Q: The target is a DUF2283 domain-containing protein from the DPANN group, and the binder is a 64-residue minibinder.

Target: MKTKNLIYNGIGKGVWNYDLKHDILLLKVKNLLYEKSVDIDDYTIHFDPGGLTMGLEIEDASKVLDVSKEALRQISFFRYDILIKGGRIQIKILLLTKSRNKELKLQQDIERVLEQEQTALEVSCSTK

Starting design: NKEELEEELKREFPRDLERIRKDLEEFLEEAGFKSKKFFEFLLRRYTKRATELYKEILEEIRRQ

The two are predicted to dock like this:
């Protein structure tokens, strides 16, 4: 049985920031509190006090997403989904960006095994 | 030359740290969320990354 938690901040109520010099992409759900962070490879998931993810941070983002740094400066839409179930975490990322006046669609689907059990959780966040 | 590049890097690093702080403050303000705990976590993370980059560039200059 899947447990779904949807973060609904109105359609498109996520924000993002890309630090080109340091190659860090930060995605955040608006208006959620912060409690703690968990690192999984090059991903950092930020959680609120209730266990909902309120942010996603990607280090070495151009390498991890296999895209130019310049494309990460022109994101027009993002969505991420995080599912935690049965000791596994799945991170799905969709980005729409422009590179040389051409729209580029980026998708990532990452799955890892967690050492400790977590409450099942599914969260999505998209652009403002 | 080598000394000029190193002096420019040393001048740029503190400005980079201030830019990081300003950018993070603006981002969290835009996100409608003002947690000192989150800001301090992000600032430490970004500062660590910036310091690593500074050291890499400095080593590259010294190697020429």
């Amino acid at each position: 049985m899947k447990t779904k938690n949807l973060i609904y901040n109105g359609i498109g109520k996520g924000v993002w920031n890309y630090d080109l010099k340091h190659d860090i992409l930060l995605l955040k759900v608006k208006n959620l509190l912060y409690e703690k962070s968990v690192d999984i490879d090059d991903y950092t998931i930020h959680f609120d006090p209730g266990g909902l993810t309120m942010g996603l941070e990607i280090e070495d983002a151009s390498k991890v997403l296999d895209v130019s740094k310049e494309a990460l400066r022109q994101i027009s839409f993002f969505r991420y989904d995080i599912l935690i179930k049965g000791g596994r975490i799945q991170i799905k990322i969709l980005l729409l960006t422009k590179s040389r006046n051409k729209e580029l669609k980026l998708q990532q689907d990452i799955e890892r095994v967690l050492e400790q059990e977590q409450t099942a959780l599914e969260v999505s966040c998209s652009t403002k | 030359n080598k000394e000029e590049l190193e002096e420019e890097l040393k001048r740029e690093f503190p400005r980079d740290l201030e830019r990081i702080r300003k950018d993070l403050e603006e981002f969290l303000e835009e996100a409608g969320f003002k947690s000192k705990k989150f800001f301090e976590f992000l600032l430490r993370r970004y500062t660590k990354r910036a310091t690593e980059l500074y050291k890499e560039i400095l080593e590259e200059i010294r190697r020429q």

How does the starting design sit?

A: All structures and outcomes here are computed, with no measured affinities behind them. Two binder helices, joined by a loop, lie across the target's strands. Binder F27 and F38 cover a patch around target L26, K28 and Y34, and binder R45 reaches a cluster of acidic residues. Farther along, both helices meet the target loop carrying K21 and H22.

Q: How would you categorise R49->K?

A: As affinity-reducing, in the prediction. Binder R49, on the second helix, forms a salt bridge with target D60, rests against target H22 and I24, and hydrogen-bonds to that histidine's backbone. Lysine keeps the charge, but the variant has no reliable placement. In this setting, arginine's broader head may be needed to hold those partners together.

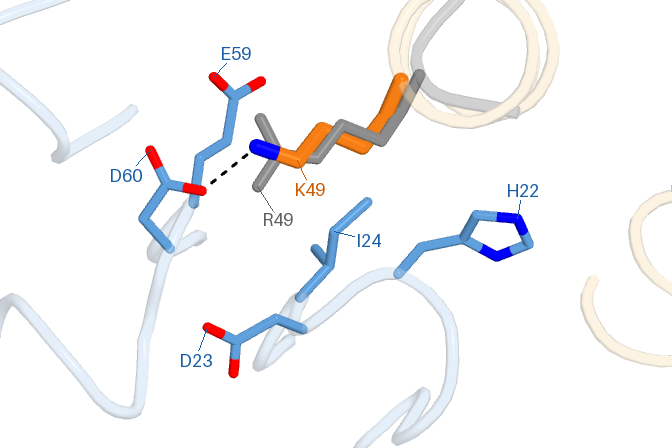
R49->K beside target H22, D23, I24, E59 and D60, with the old side chain gray, the new one orange and target residues blue. Only one of the repeated predictions is pictured each time, with dashes for its possible hydrogen bonds; only those that persist from model to model count as bonds in the text.

Q: Would I regret ordering F38->I + F41->T?

A: Probably; predicted binding gets much worse. On the second helix, F38 nestles among target K28, Y34, H46 and M54, while binder F41 covers target S37 and H46. The variant finds no convincing fit. Smaller, branched side chains probably leave this surface underfilled, though neither edit can be blamed alone.

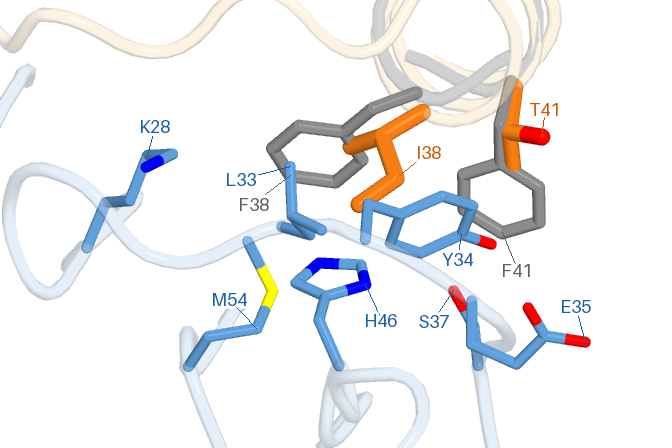
F38->I + F41->T laid onto the earlier pose, with target K28, L33, Y34, E35, S37, H46 and M54.

Q: Could R45->K boost binding?

A: No, it is expected to reduce it. Binder R45, midway along the second helix, forms salt bridges with target D39, E57 and E59 and a hydrogen bond with target T44. With lysine the docking becomes uncertain, suggesting that charge alone cannot replace a guanidinium group bonding in several directions.

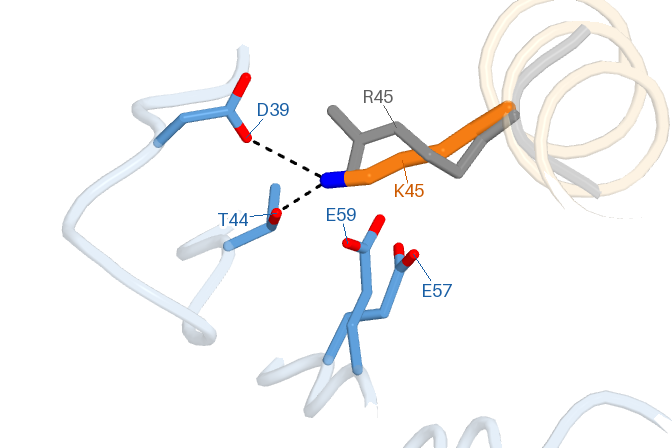
R45->K with target D39, T44, E57 and E59.

Q: Which category does R45->L fall into?

A: Strongly affinity-reducing, as modelled, again with no dependable placement. Leucine offers the target's acidic cluster neither charge nor side-chain hydrogen bonds, which may be why it fares worse than lysine. The starting design remains the running best.

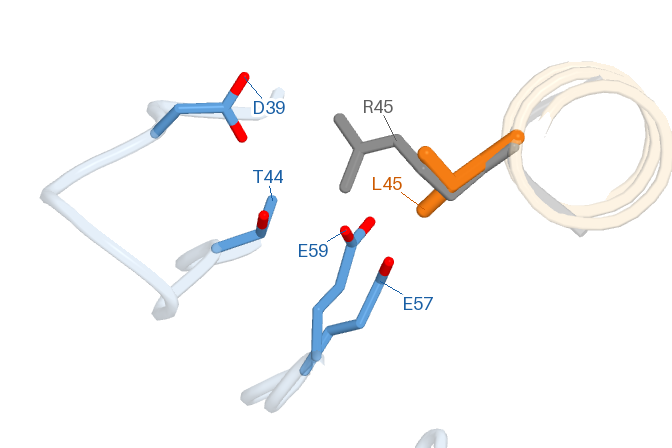
R45->L laid onto the earlier pose, with target D39, T44, E57 and E59.

Q: Is F33->D an order I'd regret?

A: No, it greatly improves predicted binding and becomes the running best. In the binder's loop, F33 leans on target K28, L32, L33 and Y34. Aspartate keeps only the lysine contact, but adds a salt bridge to it. Elsewhere, binder F41 gains contact with target Y34, and binder R49 lets go of target H22. Pairing with the lysine's charge seems to suit this loop better than aromatic bulk.

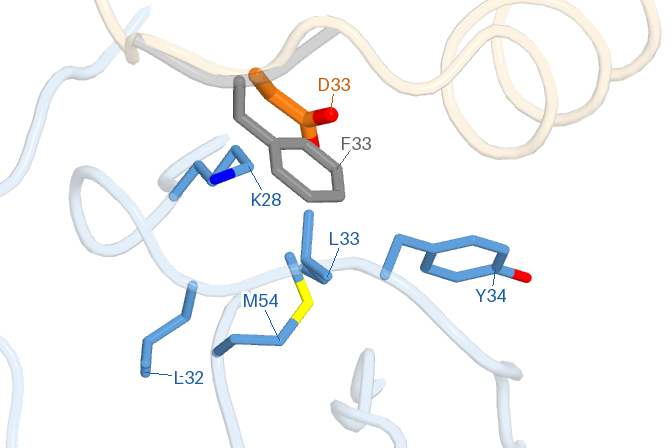
F33->D with target K28, L32, L33, Y34 and M54.

Q: Might L53->V strengthen binding?

A: No, computed binding stays about level, so the edit is not kept. On the second helix, L53 touches target K21, whereas valine touches target H22. Binder R49 regains its hold on that histidine but loses a salt bridge to target E59, and these exchanges may cancel out.

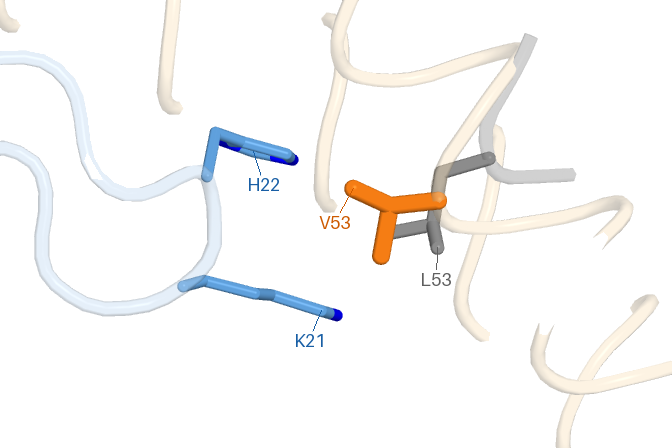
L53->V with target K21 and H22.

Q: How would you class E52->R?

A: Affinity-enhancing, by prediction, and it joins the running best. Neither side chain at this second-helix position contacts the target steadily, so direct contacts don't explain the gain. Replacing a negative charge with a positive one near target E59 may help. Meanwhile, binder E12 pairs with target K21, and binder R49 and L53 engage target H22 as binder I20 leaves it.

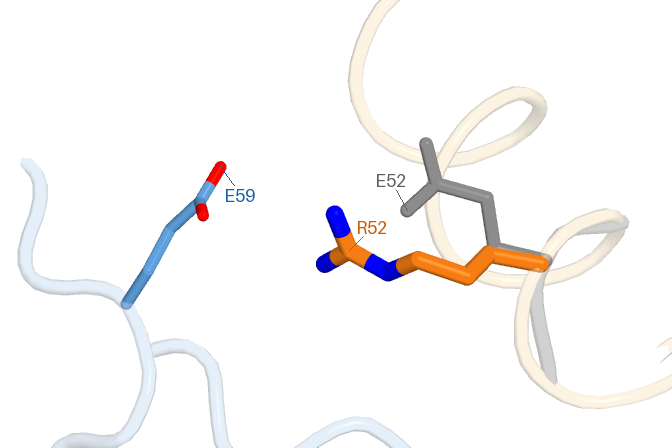
E52->R with target E59.

Q: Would I be sorry to order R49->K + L53->D?

A: No, modelled binding improves, and both edits carry forward. Binder K49 retains arginine's links to target I24, D60 and the H22 backbone, but stops pressing against H22 and gives up target E59, which binder R52 takes over. Binder D53 drops leucine's contact with target K21 and adds a hydrogen bond to target H22. Binder D16 also settles against that histidine, losing its salt bridge to target K21. Lysine hurt the starting design, so its new surroundings probably matter, though neither edit is isolated here.

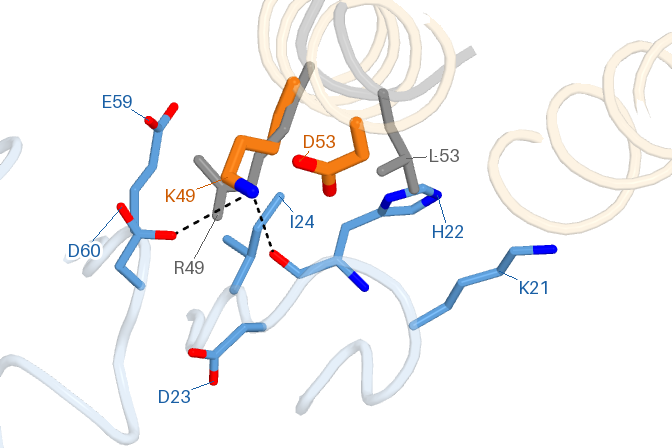
R49->K + L53->D with target K21, H22, D23, I24, E59 and D60.

Q: Could A50->G + D53->K raise affinity?

A: No, it is predicted to lower it sharply. Binder A50 and D53 both lie against target H22, with the aspartate hydrogen-bonding to it, and the variant cannot be placed with confidence. Glycine may loosen the helix, while lysine removes a hydrogen-bond acceptor and brings positive charge near target K21.

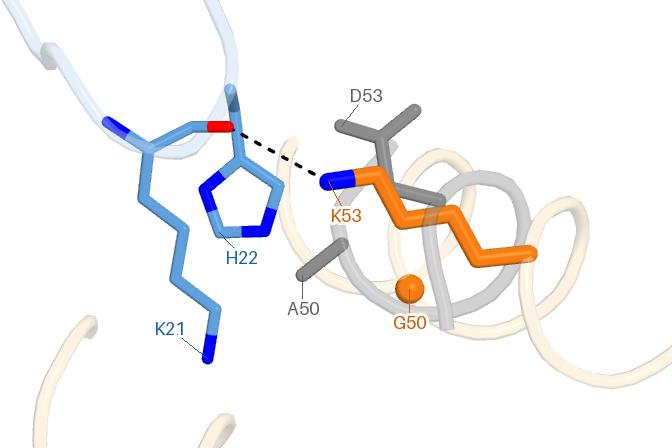
A50->G + D53->K with target K21 and H22.

Q: What is the category for A50->G alone?

A: Strongly affinity-reducing, in the computation. Without alanine's methyl group, the position only grazes target H22. Binder D16 also stops resting on that histidine, and binder R52 loses its salt bridge to target E59, among other shifts. The methyl probably supplies both a close fit and helix stability.

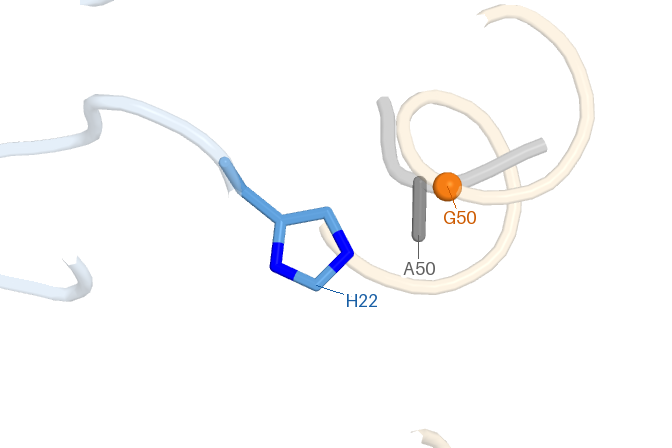
A50->G with target H22.

Q: Would I regret L5->E + K49->R, binding-wise?

A: Not really; predicted binding is about unchanged, and the running best stands. Position 5, on the binder's first helix, has no lasting target contact either way. Binder R49 keeps target I24 and D60 and gains target E59, but loses the bond to the target's H22 backbone. Binder R52 releases E59, so that salt bridge appears merely to change hands.

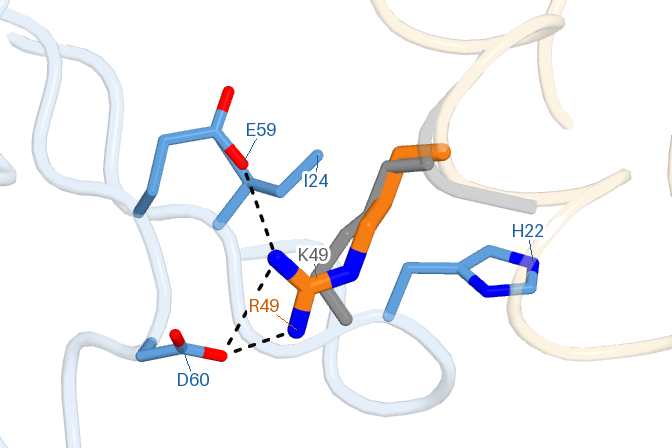
K49->R with target H22, I24, E59 and D60.

Q: Can L42->I tighten binding?

A: No, binding is expected to stay level, and leucine is retained. On the second helix, L42 sits against target L26. Isoleucine only brushes target L26, H46 and E57, and binder Y46 loses contact with target D19. Snug packing at this position therefore seems dispensable.

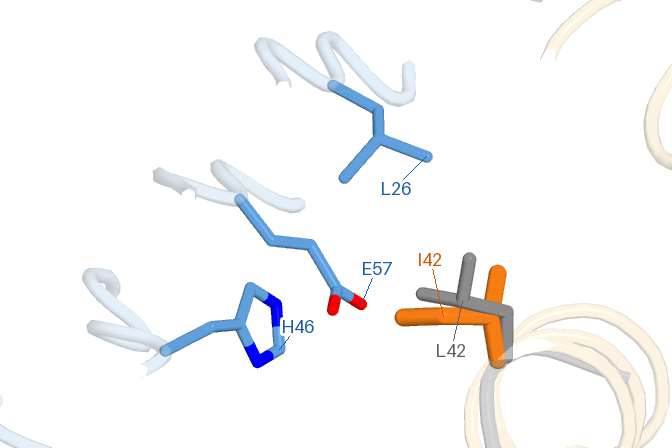
L42->I with target L26, H46 and E57.

Q: Where would you place L28->E + A50->Q?

A: It is predicted to be strongly affinity-reducing. On the first helix, L28 lies along target K28, and glutamate hardly reaches that lysine despite the opposite charge. Binder Q50 adds a hydrogen bond to target H22, but binder D16 loses its hold there and trades packing on target K21 for a salt bridge. Binder R19 also comes near that lysine's like charge. Lost packing or crowding at the histidine could each be responsible.

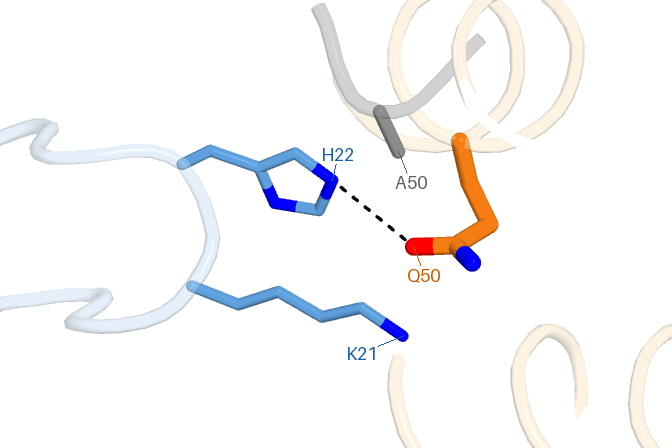
A50->Q with target K21 and H22.

Q: Is L42->P something I'd regret ordering?

A: Probably; computed binding gets far worse. Proline trades leucine's contact with target L26 for glancing touches on target L26 and E57. Isoleucine loosens that contact without penalty, so the likelier cause is proline breaking the backbone hydrogen bonding of the second helix.

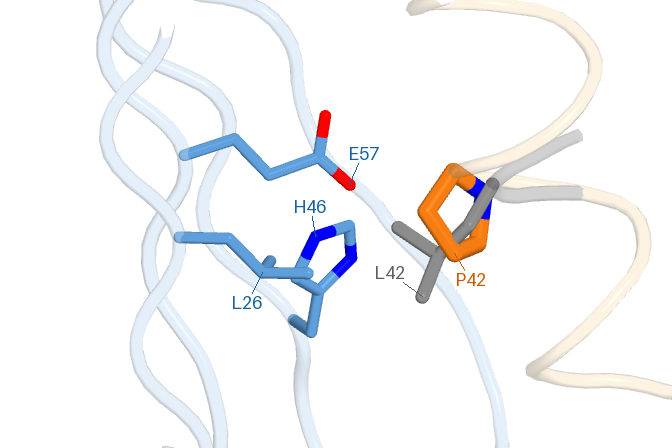
L42->P with target L26, H46 and E57.

Q: Could D16->H + F38->W improve binding?

A: No, predicted binding falls steeply, and no trustworthy arrangement emerges. On the first helix, D16 touches target K21 and H22 and hydrogen-bonds to the latter. Histidine may disturb that bond, and tryptophan may overfill the site of binder F38, but their effects cannot be separated.

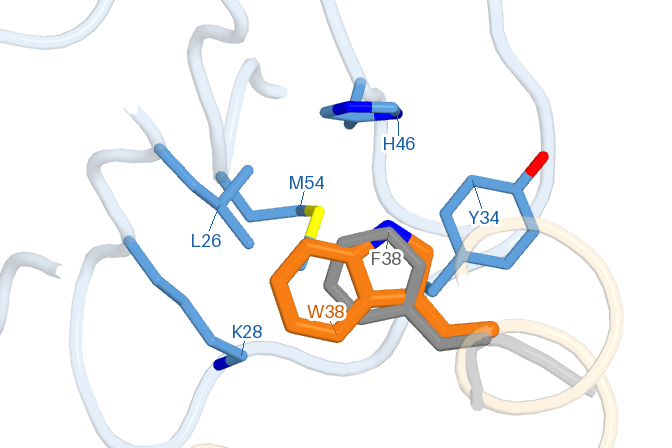
F38->W with target L26, K28, Y34, H46 and M54.

Q: How does F38->Q classify?

A: As strongly affinity-reducing in the model, with no settled binding position. A flexible, polar glutamine presumably cannot replace the flat, nonpolar ring held among target K28, Y34, H46 and M54. This single edit shows that the phenylalanine matters to the prediction in its own right.

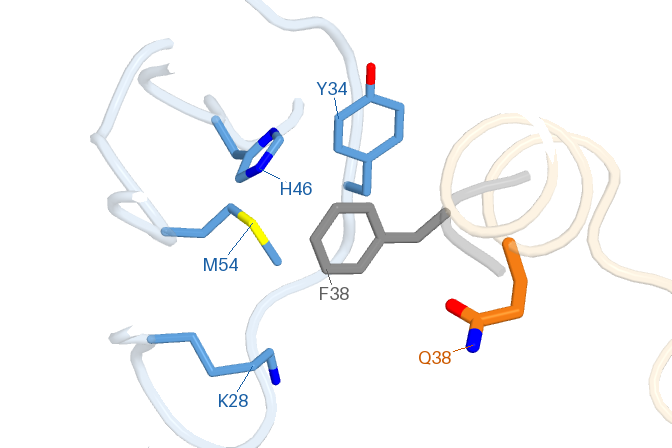
F38->Q with target K28, Y34, H46 and M54.

Q: Would I regret an order for A31->P?

A: Probably; modelled binding is much weaker. At the end of the first helix, A31 touches target K28 and makes a backbone-to-backbone hydrogen bond with target N31. The variant has no clear docking, perhaps because proline's ring distorts the backbone making that bond.

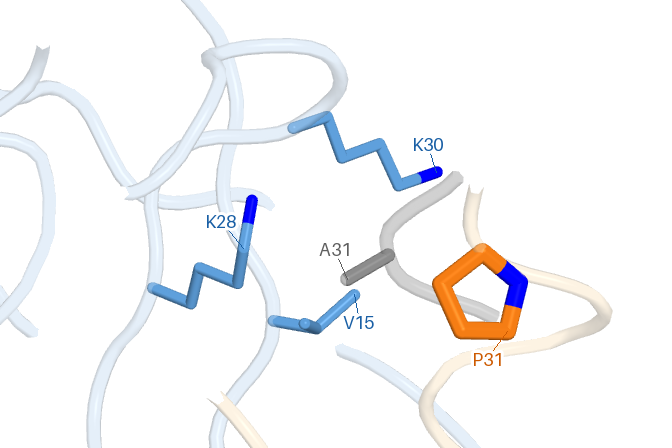
A31->P laid onto the earlier pose, with target V15, K28 and K30.

Q: Which design comes out best overall?

A: The one carrying F33->D + R49->K + E52->R + L53->D. Its interface is confidently modelled, and it is predicted to bind far better than the start.

Final design: NKEELEEELKREFPRDLERIRKDLEEFLEEAGDKSKKFFEFLLRRYTKKATRDYKEILEEIRRQ

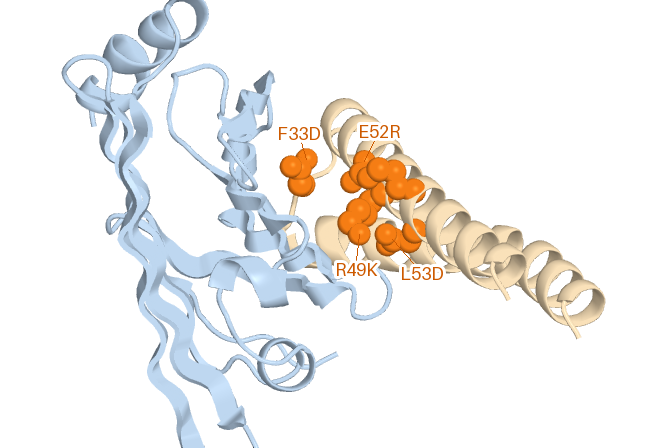
The whole final complex, with the target pale blue, the binder pale orange and side chains that differ from the start as orange spheres.

Q: What does this target want from a binder?

A: The predictions favor an aromatic core bordered by well-placed charges. They want phenylalanine at binder position 38, against target Y34, H46 and M54, and arginine at binder 45, facing target D39, E57 and E59. Binder F27 and F41 also cover the strands, though neither is varied alone. Aspartate at binder 33, paired with target K28, brings the largest predicted gain.

Around target H22, they favor alanine at binder 50, with the combination of binder K49, R52 and D53. In that setting, binder 49 appears to accept either lysine or arginine, and binder 42 takes leucine or isoleucine. They disfavor proline at binder 31 or 42, glycine at binder 50, and the replacements tried for binder F38 and R45, even one that keeps the charge.